# A helical minibinder against the flagellar export chaperone FliS

How does a small protein cover a strip of leucines and aromatic rings when glutamates line its edges? Nonpolar side chains gain from being buried, but polar groups pay for losing water unless they find a partner. This was the problem posed by a helical surface of FliS from Deefgea, approached here with a 93-residue minibinder.

Target sequence: MSATMKRAMAAYGQQSLDVTVMSASPHQLIVLLFEGAIKAANLAKMHLESKNIPAKAQEISRAIAIIEDGLRLSLDKNTGGELAENLDALYEYITRQFFEANVKNDIEKIENNIKLLTELKESWMSIVPTLSEAQKAPPAHAVQHGKA

Starting binder: MKKLFRKMIKVFKEVFEELEKKIKKFPDKGSPAGKALVKVLKNAKHEFEEMEELMKKYEENGDDEAEQGLISIAIKVIVKLLALIIALKAGKN

Co-folded model of the target and the binder:
Amino acid sequence: MSATMKRAMAAYGQQSLDVTVMSASPHQLIVLLFEGAIKAANLAKMHLESKNIPAKAQEISRAIAIIEDGLRLSLDKNTGGELAENLDALYEYITRQFFEANVKNDIEKIENNIKLLTELKESWMSIVPTLSEAQKAPPAHAVQHGKA
Amino acid sequence: MKKLFRKMIKVFKEVFEELEKKIKKFPDKGSPAGKALVKVLKNAKHEFEEMEELMKKYEENGDDEAEQGLISIAIKVIVKLLALIIALKAGKN
């Protein structure tokens, strides 16, 4: 439906997400992207701690791909304008920090990026229910979103 | 980073002005939707004011702790402002 949803589908691999996308809201897809990037970053941290450098690099590359192909490509610059450009710049900062952490085996940069990604995820999670539920009347049954 | 934060603050000021006008004109501010829009806007504005104060310290010192704080606050402000824009468009349906 939205450009944001189509880009999220592309980032995760369209076939692996087809069933989930049919049941997930656009906001749920964004949260899933944050969760994927955070999981990859945590795995990279664990691999670096155990000195498994190839596995660490693989997980950092996965985190970068989720940010670049999922989150950055999902930005709706028509709706968000310069705000979306500012968020894109923050994603670029996070990606650059992952590149540097990968080259230097810098666990502190991985940890800082996990913190920033977690704040992004939690901000989206806290705001979406507040705004969405305030706009809906309580339904007697399932909401009529499937008929739009 | 200083240039990025200055640009962000300029953009945030412009967006706050526009959103305040749109939410002021929201047809039912007493509804759950209207109250949620006002609450999120107020919270975002408080965070933005904290960002502006921290920016003054960052301009003076270039402190890494202030830089990380600015990034963290900017995330919260950007997410709230984008969500308000999206919600105002969705509220027309």

All structures and changes in binding described here were predicted, not measured. In each round a script mutated the reference, meaning the best binder up to that point, and the variant was compared with it.

## Near target Y93 and L131

In round 1, introducing M1I/K76N gave much looser predicted binding. Binder M1 had rested against target Y93, while binder K76 only grazed target S123. The variant could not be placed reliably, so neither mutation could be singled out.

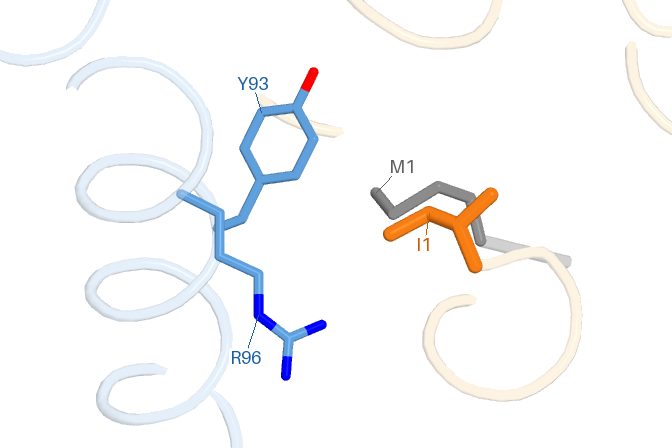
M1I beside target Y93 and R96, with the old side chain gray, the new one orange and target residues blue. Here and below, any dashes link polar atoms that lie close in one sampled model; the discussion ignores those that don't recur across predictions.

V40A/A90E, in round 2, seemed to diminish computed affinity sharply. Binder V40 had leaned on target I127 and L131, and binder A90 had brushed target Q135. Shrinking the valine may have removed useful nonpolar surface, but no dependable model of the complex emerged to show it.

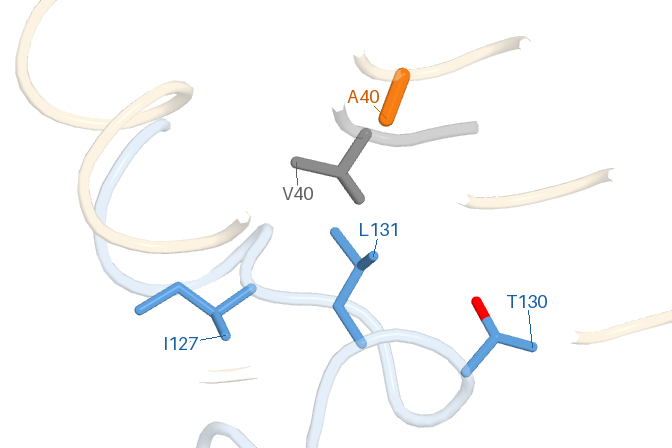
V40A with target I127, T130 and L131.

As for M8L/I71V in round 3, predicted binding suffered badly. Binder M8 had met target N86 and L90, and binder I71 had met target Y93 and L116. Although both substitutions were conservative, the binder's position became uncertain, hinting that shape mattered as well as hydrophobicity.

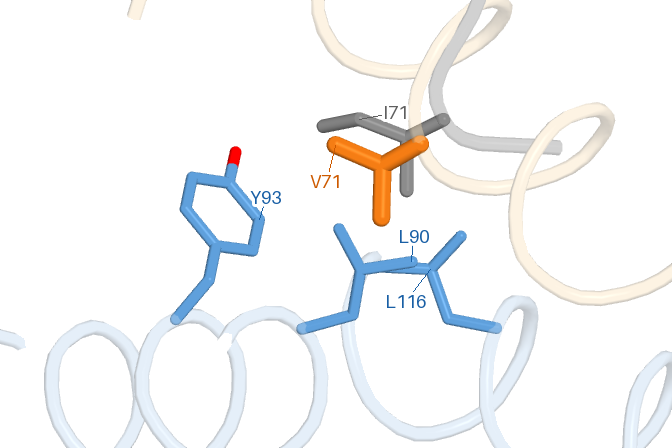
I71V with target L90, Y93 and L116.

With Q68M/L84Y in round 4, we saw looser predicted binding. Binder residue 68 traded a hydrogen bond to target Y93 for contact with target N112 and L116. Binder L84 had skimmed target L131, but the tyrosine found no lasting partner. Binder V40 also slipped from target I127 and L131 toward T130. Either mutation could have been responsible, and the starting design remained the reference.

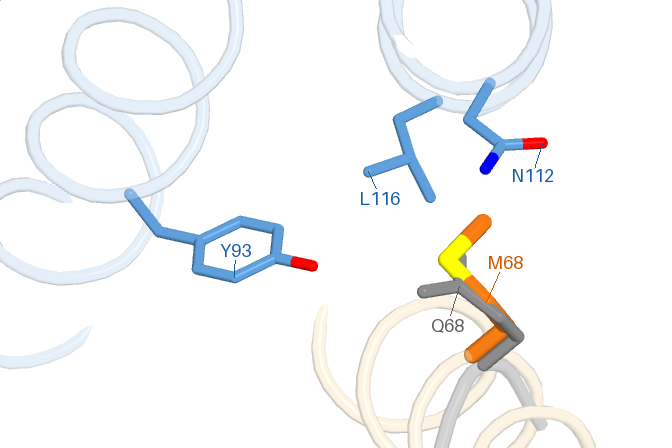
Q68M with target Y93, N112 and L116.

## The acidic edge and the leucines beside it

K7Y/I78T, in round 5, seemed to enhance predicted affinity. Binder residue 7 gave up a salt bridge with target E85 for light contact with target E82, E85 and N86. The smaller binder T78 kept target L87 and exchanged N86 for L83.

Elsewhere, hydrogen bonds formed from binder E67 to target Y93 and from the binder's M8 backbone to target N86, while binder I71 reached target L90. Closer seating may have outweighed an exposed salt bridge, which is often worth little in water. Both mutations entered the reference.

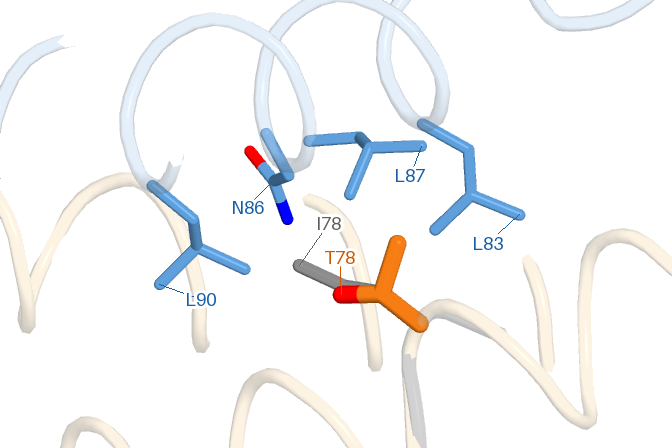
I78T with target L83, N86, L87 and L90.

On the matter of Y7L/K80R in round 6, computed binding suffered severely. Binder Y7 had bordered the target's glutamates, and binder K80 had lain against target I127. Leucine has no hydroxyl to offer those acids, but that explanation is tentative, since arginine came with it and the complex could not be modelled with confidence.

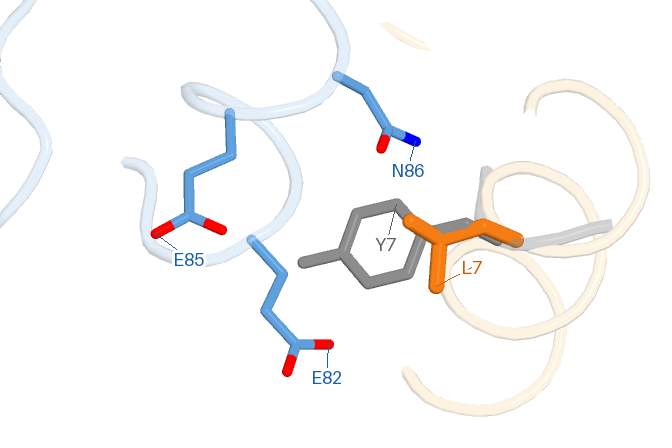
Y7L with target E82, E85 and N86.

Introducing V11N alone in round 7 gave far looser predicted binding. Like the binder's valine, asparagine touched target E82 and N86, and it even added a hydrogen bond to N86. However, binder T78 lost target L83, and the binder's A87 backbone lost a hydrogen bond to target Q135. The new bond probably failed to repay partial burial of an amide, and asparagine also suits a helix poorly.

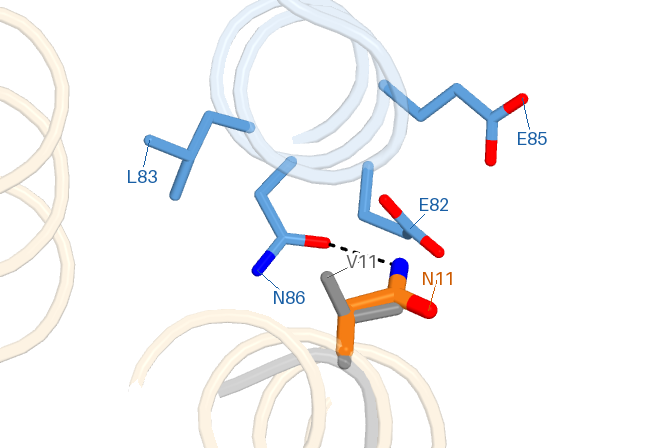
V11N with target E82, L83, E85 and N86.

L82I/A83P, in round 8, appeared to cut modelled affinity steeply. Binder residue 82 moved from target L83 to W124, and the proline extended residue 83's reach from target I127 to T130 and L131. Binder V15 also lost target L83. Proline lacks the backbone hydrogen a helix needs, so distortion of the binder's third helix was a plausible cost.

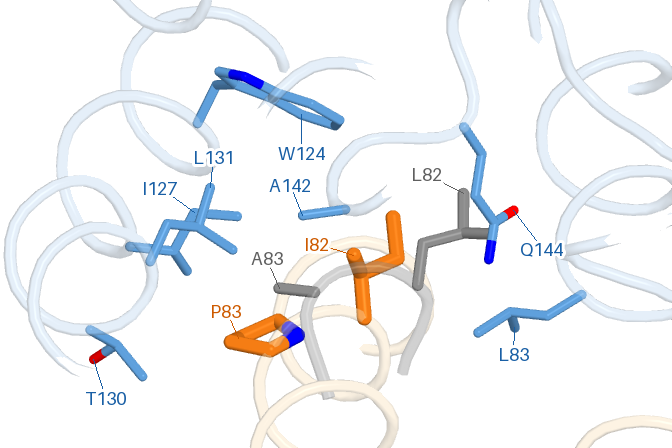
L82I/A83P with target L83, W124, I127, T130 and L131.

For K10P/V11A in round 9, predicted binding deteriorated greatly. Binder K10 had only grazed target E82, whereas binder V11 had sat against target E82 and N86. No trustworthy arrangement remained. Proline may have disrupted the first helix, or alanine may have been too small.

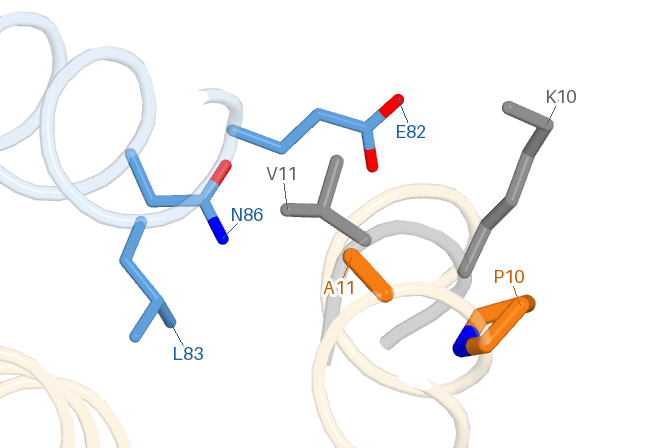
K10P/V11A with target E82, L83 and N86.

## The rim, at Q135 and N112

When I85Q/A87T was introduced in round 10, we saw tighter predicted binding. Binder Q85 settled against target L83, which the isoleucine had only brushed. Binder T87 rested on target Q135, replacing alanine's contact with target L131 and its backbone bond to Q135. Polar side chains may suit this wetter rim, though the contacts did not fully explain the gain, and the binder's M8 backbone bond was lost. Both mutations were carried forward.

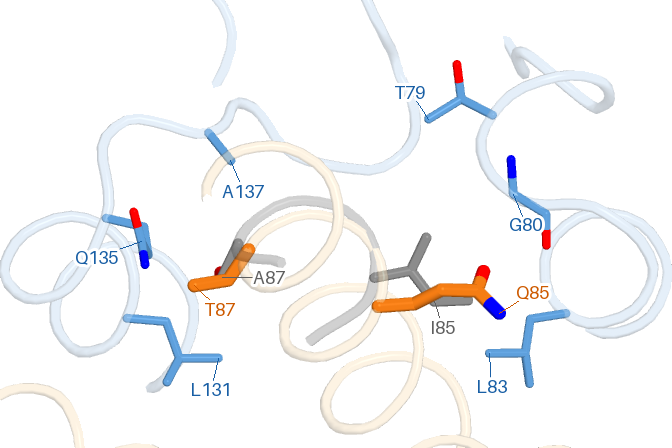
I85Q/A87T with target L83, L131 and Q135.

Q68L, in round 11, seemed to strengthen computed affinity. The binder's glutamine had hydrogen-bonded to target Y93, whereas leucine lay against target N112 and L116. At target E119, a salt bridge from binder K76 replaced a hydrogen bond from binder S72.

Leucine probably helped by extending the nonpolar patch. Methionine had reached the same partners in round 4, but it came with L84Y, and before binder E67 had engaged target Y93. Q68L joined the reference.

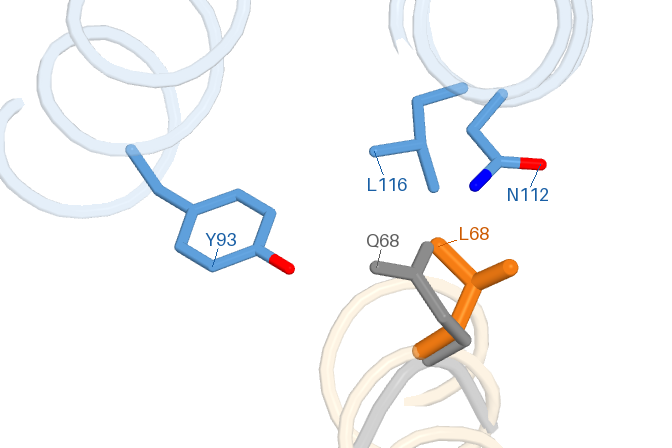
Q68L with target Y93, N112 and L116.

Regarding A33I/G62E in round 12, predicted binding was essentially unaffected. Binder I33 kept alanine's contact with target A134 and added Q135, but binder T87 lost Q135, so these changes may have cancelled. Binder residue 62 stayed clear of the target before and after. Neither mutation was kept.

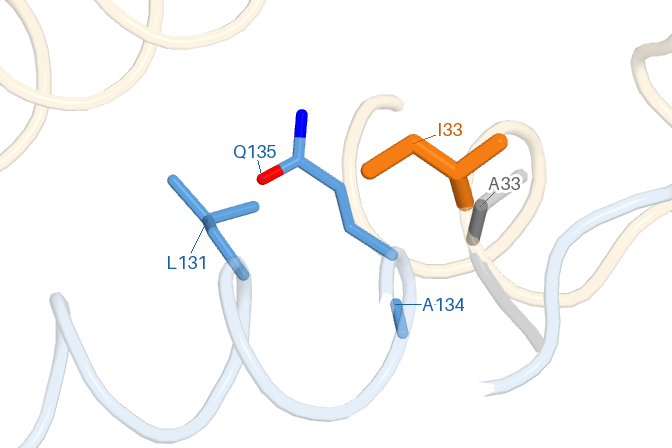
A33I with target L131, A134 and Q135.

## The hydrophobic centre

Introducing V79M/L82A in round 13 loosened predicted binding. Binder M79 retained target S123 and W124 and added L87 and I127. Binder A82, however, abandoned target L83 and L87, touching V143 instead. The methionine's longer reach may not have made up for the missing leucine.

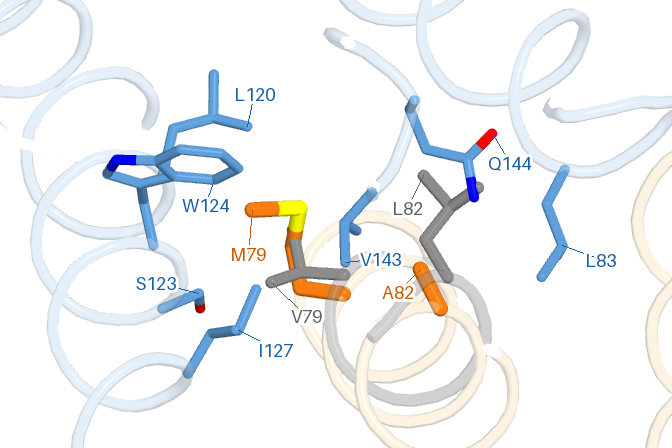
V79M/L82A with target L83, S123, W124, I127 and V143.

V15E/T78A, in round 14, appeared to diminish modelled affinity. Binder E15 still met target L83, but now brought a charge to a nonpolar surface. Binder A78 only skimmed target L87, where threonine had made firm contact. Either could have been costly.

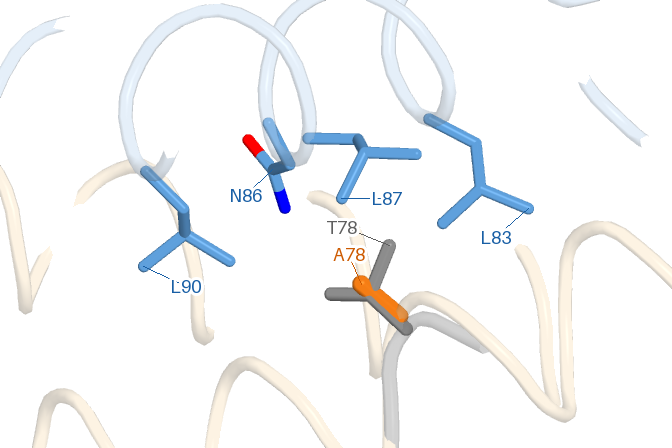
T78A with target L83, N86, L87 and L90.

In the case of I71W in round 15, predicted binding suffered heavily. The binder's tryptophan kept isoleucine's partners, target L90, Y93 and L116, and added A89. Yet binder M8 and A74 lost target L90, and binder L82 lost target L87. The large ring probably propped the surfaces apart.

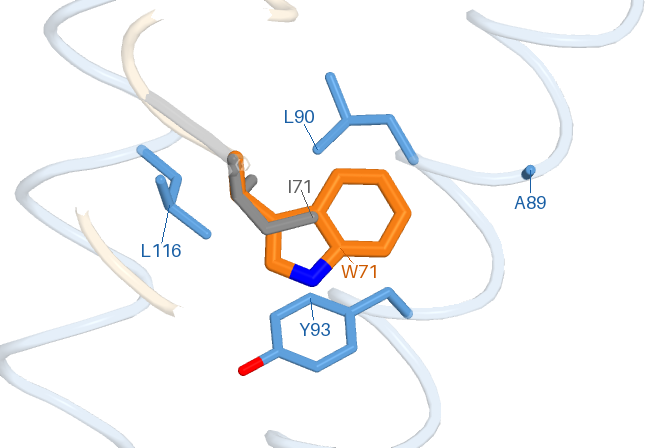
I71W with target A89, L90, Y93 and L116.

## The whole interface

The best design came from round 11 and carried K7Y/Q68L/I78T/I85Q/A87T. Its predicted binding was far better than that of the start, and its interface was modelled with confidence.

Final binder: MKKLFRYMIKVFKEVFEELEKKIKKFPDKGSPAGKALVKVLKNAKHEFEEMEELMKKYEENGDDEAELGLISIAIKVTVKLLALQITLKAGKN

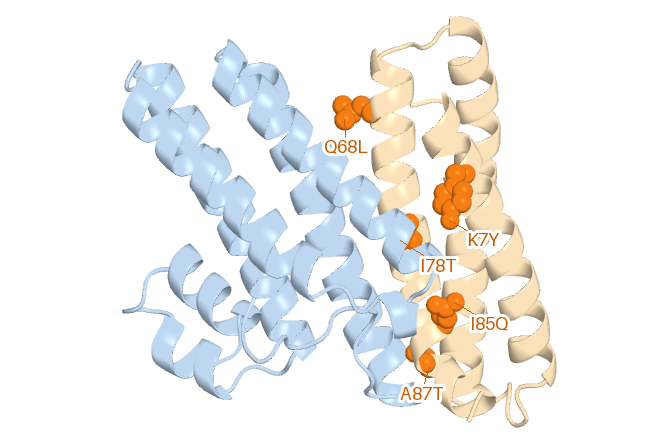
The final complex, with the target pale blue, the binder pale orange and side chains that differ from the start as orange spheres.

The predictions favored well-fitted nonpolar side chains at binder M8, I71, I75, V79 and L82, covering target L83, L87, L90, Y93, L116, L120 and W124. Binder V11, V15 and V40 extended that cover. The clearest single-mutation evidence supported leucine over glutamine at 68, valine over asparagine at 11, and isoleucine over tryptophan at 71.

Around this core, the favored design used polar groups. Binder Y7 hydrogen-bonded to target E82 and E85 in the final model, binder E67 to target Y93, and binder K76 paired with target E119. Binder T78, Q85 and T87 also belonged to favored variants, though none was tested alone.

The predictions argued against excess bulk at 71 and an amide at 11. Less directly, they warned against helical prolines, charge against target L83, and trimming interface side chains to alanine.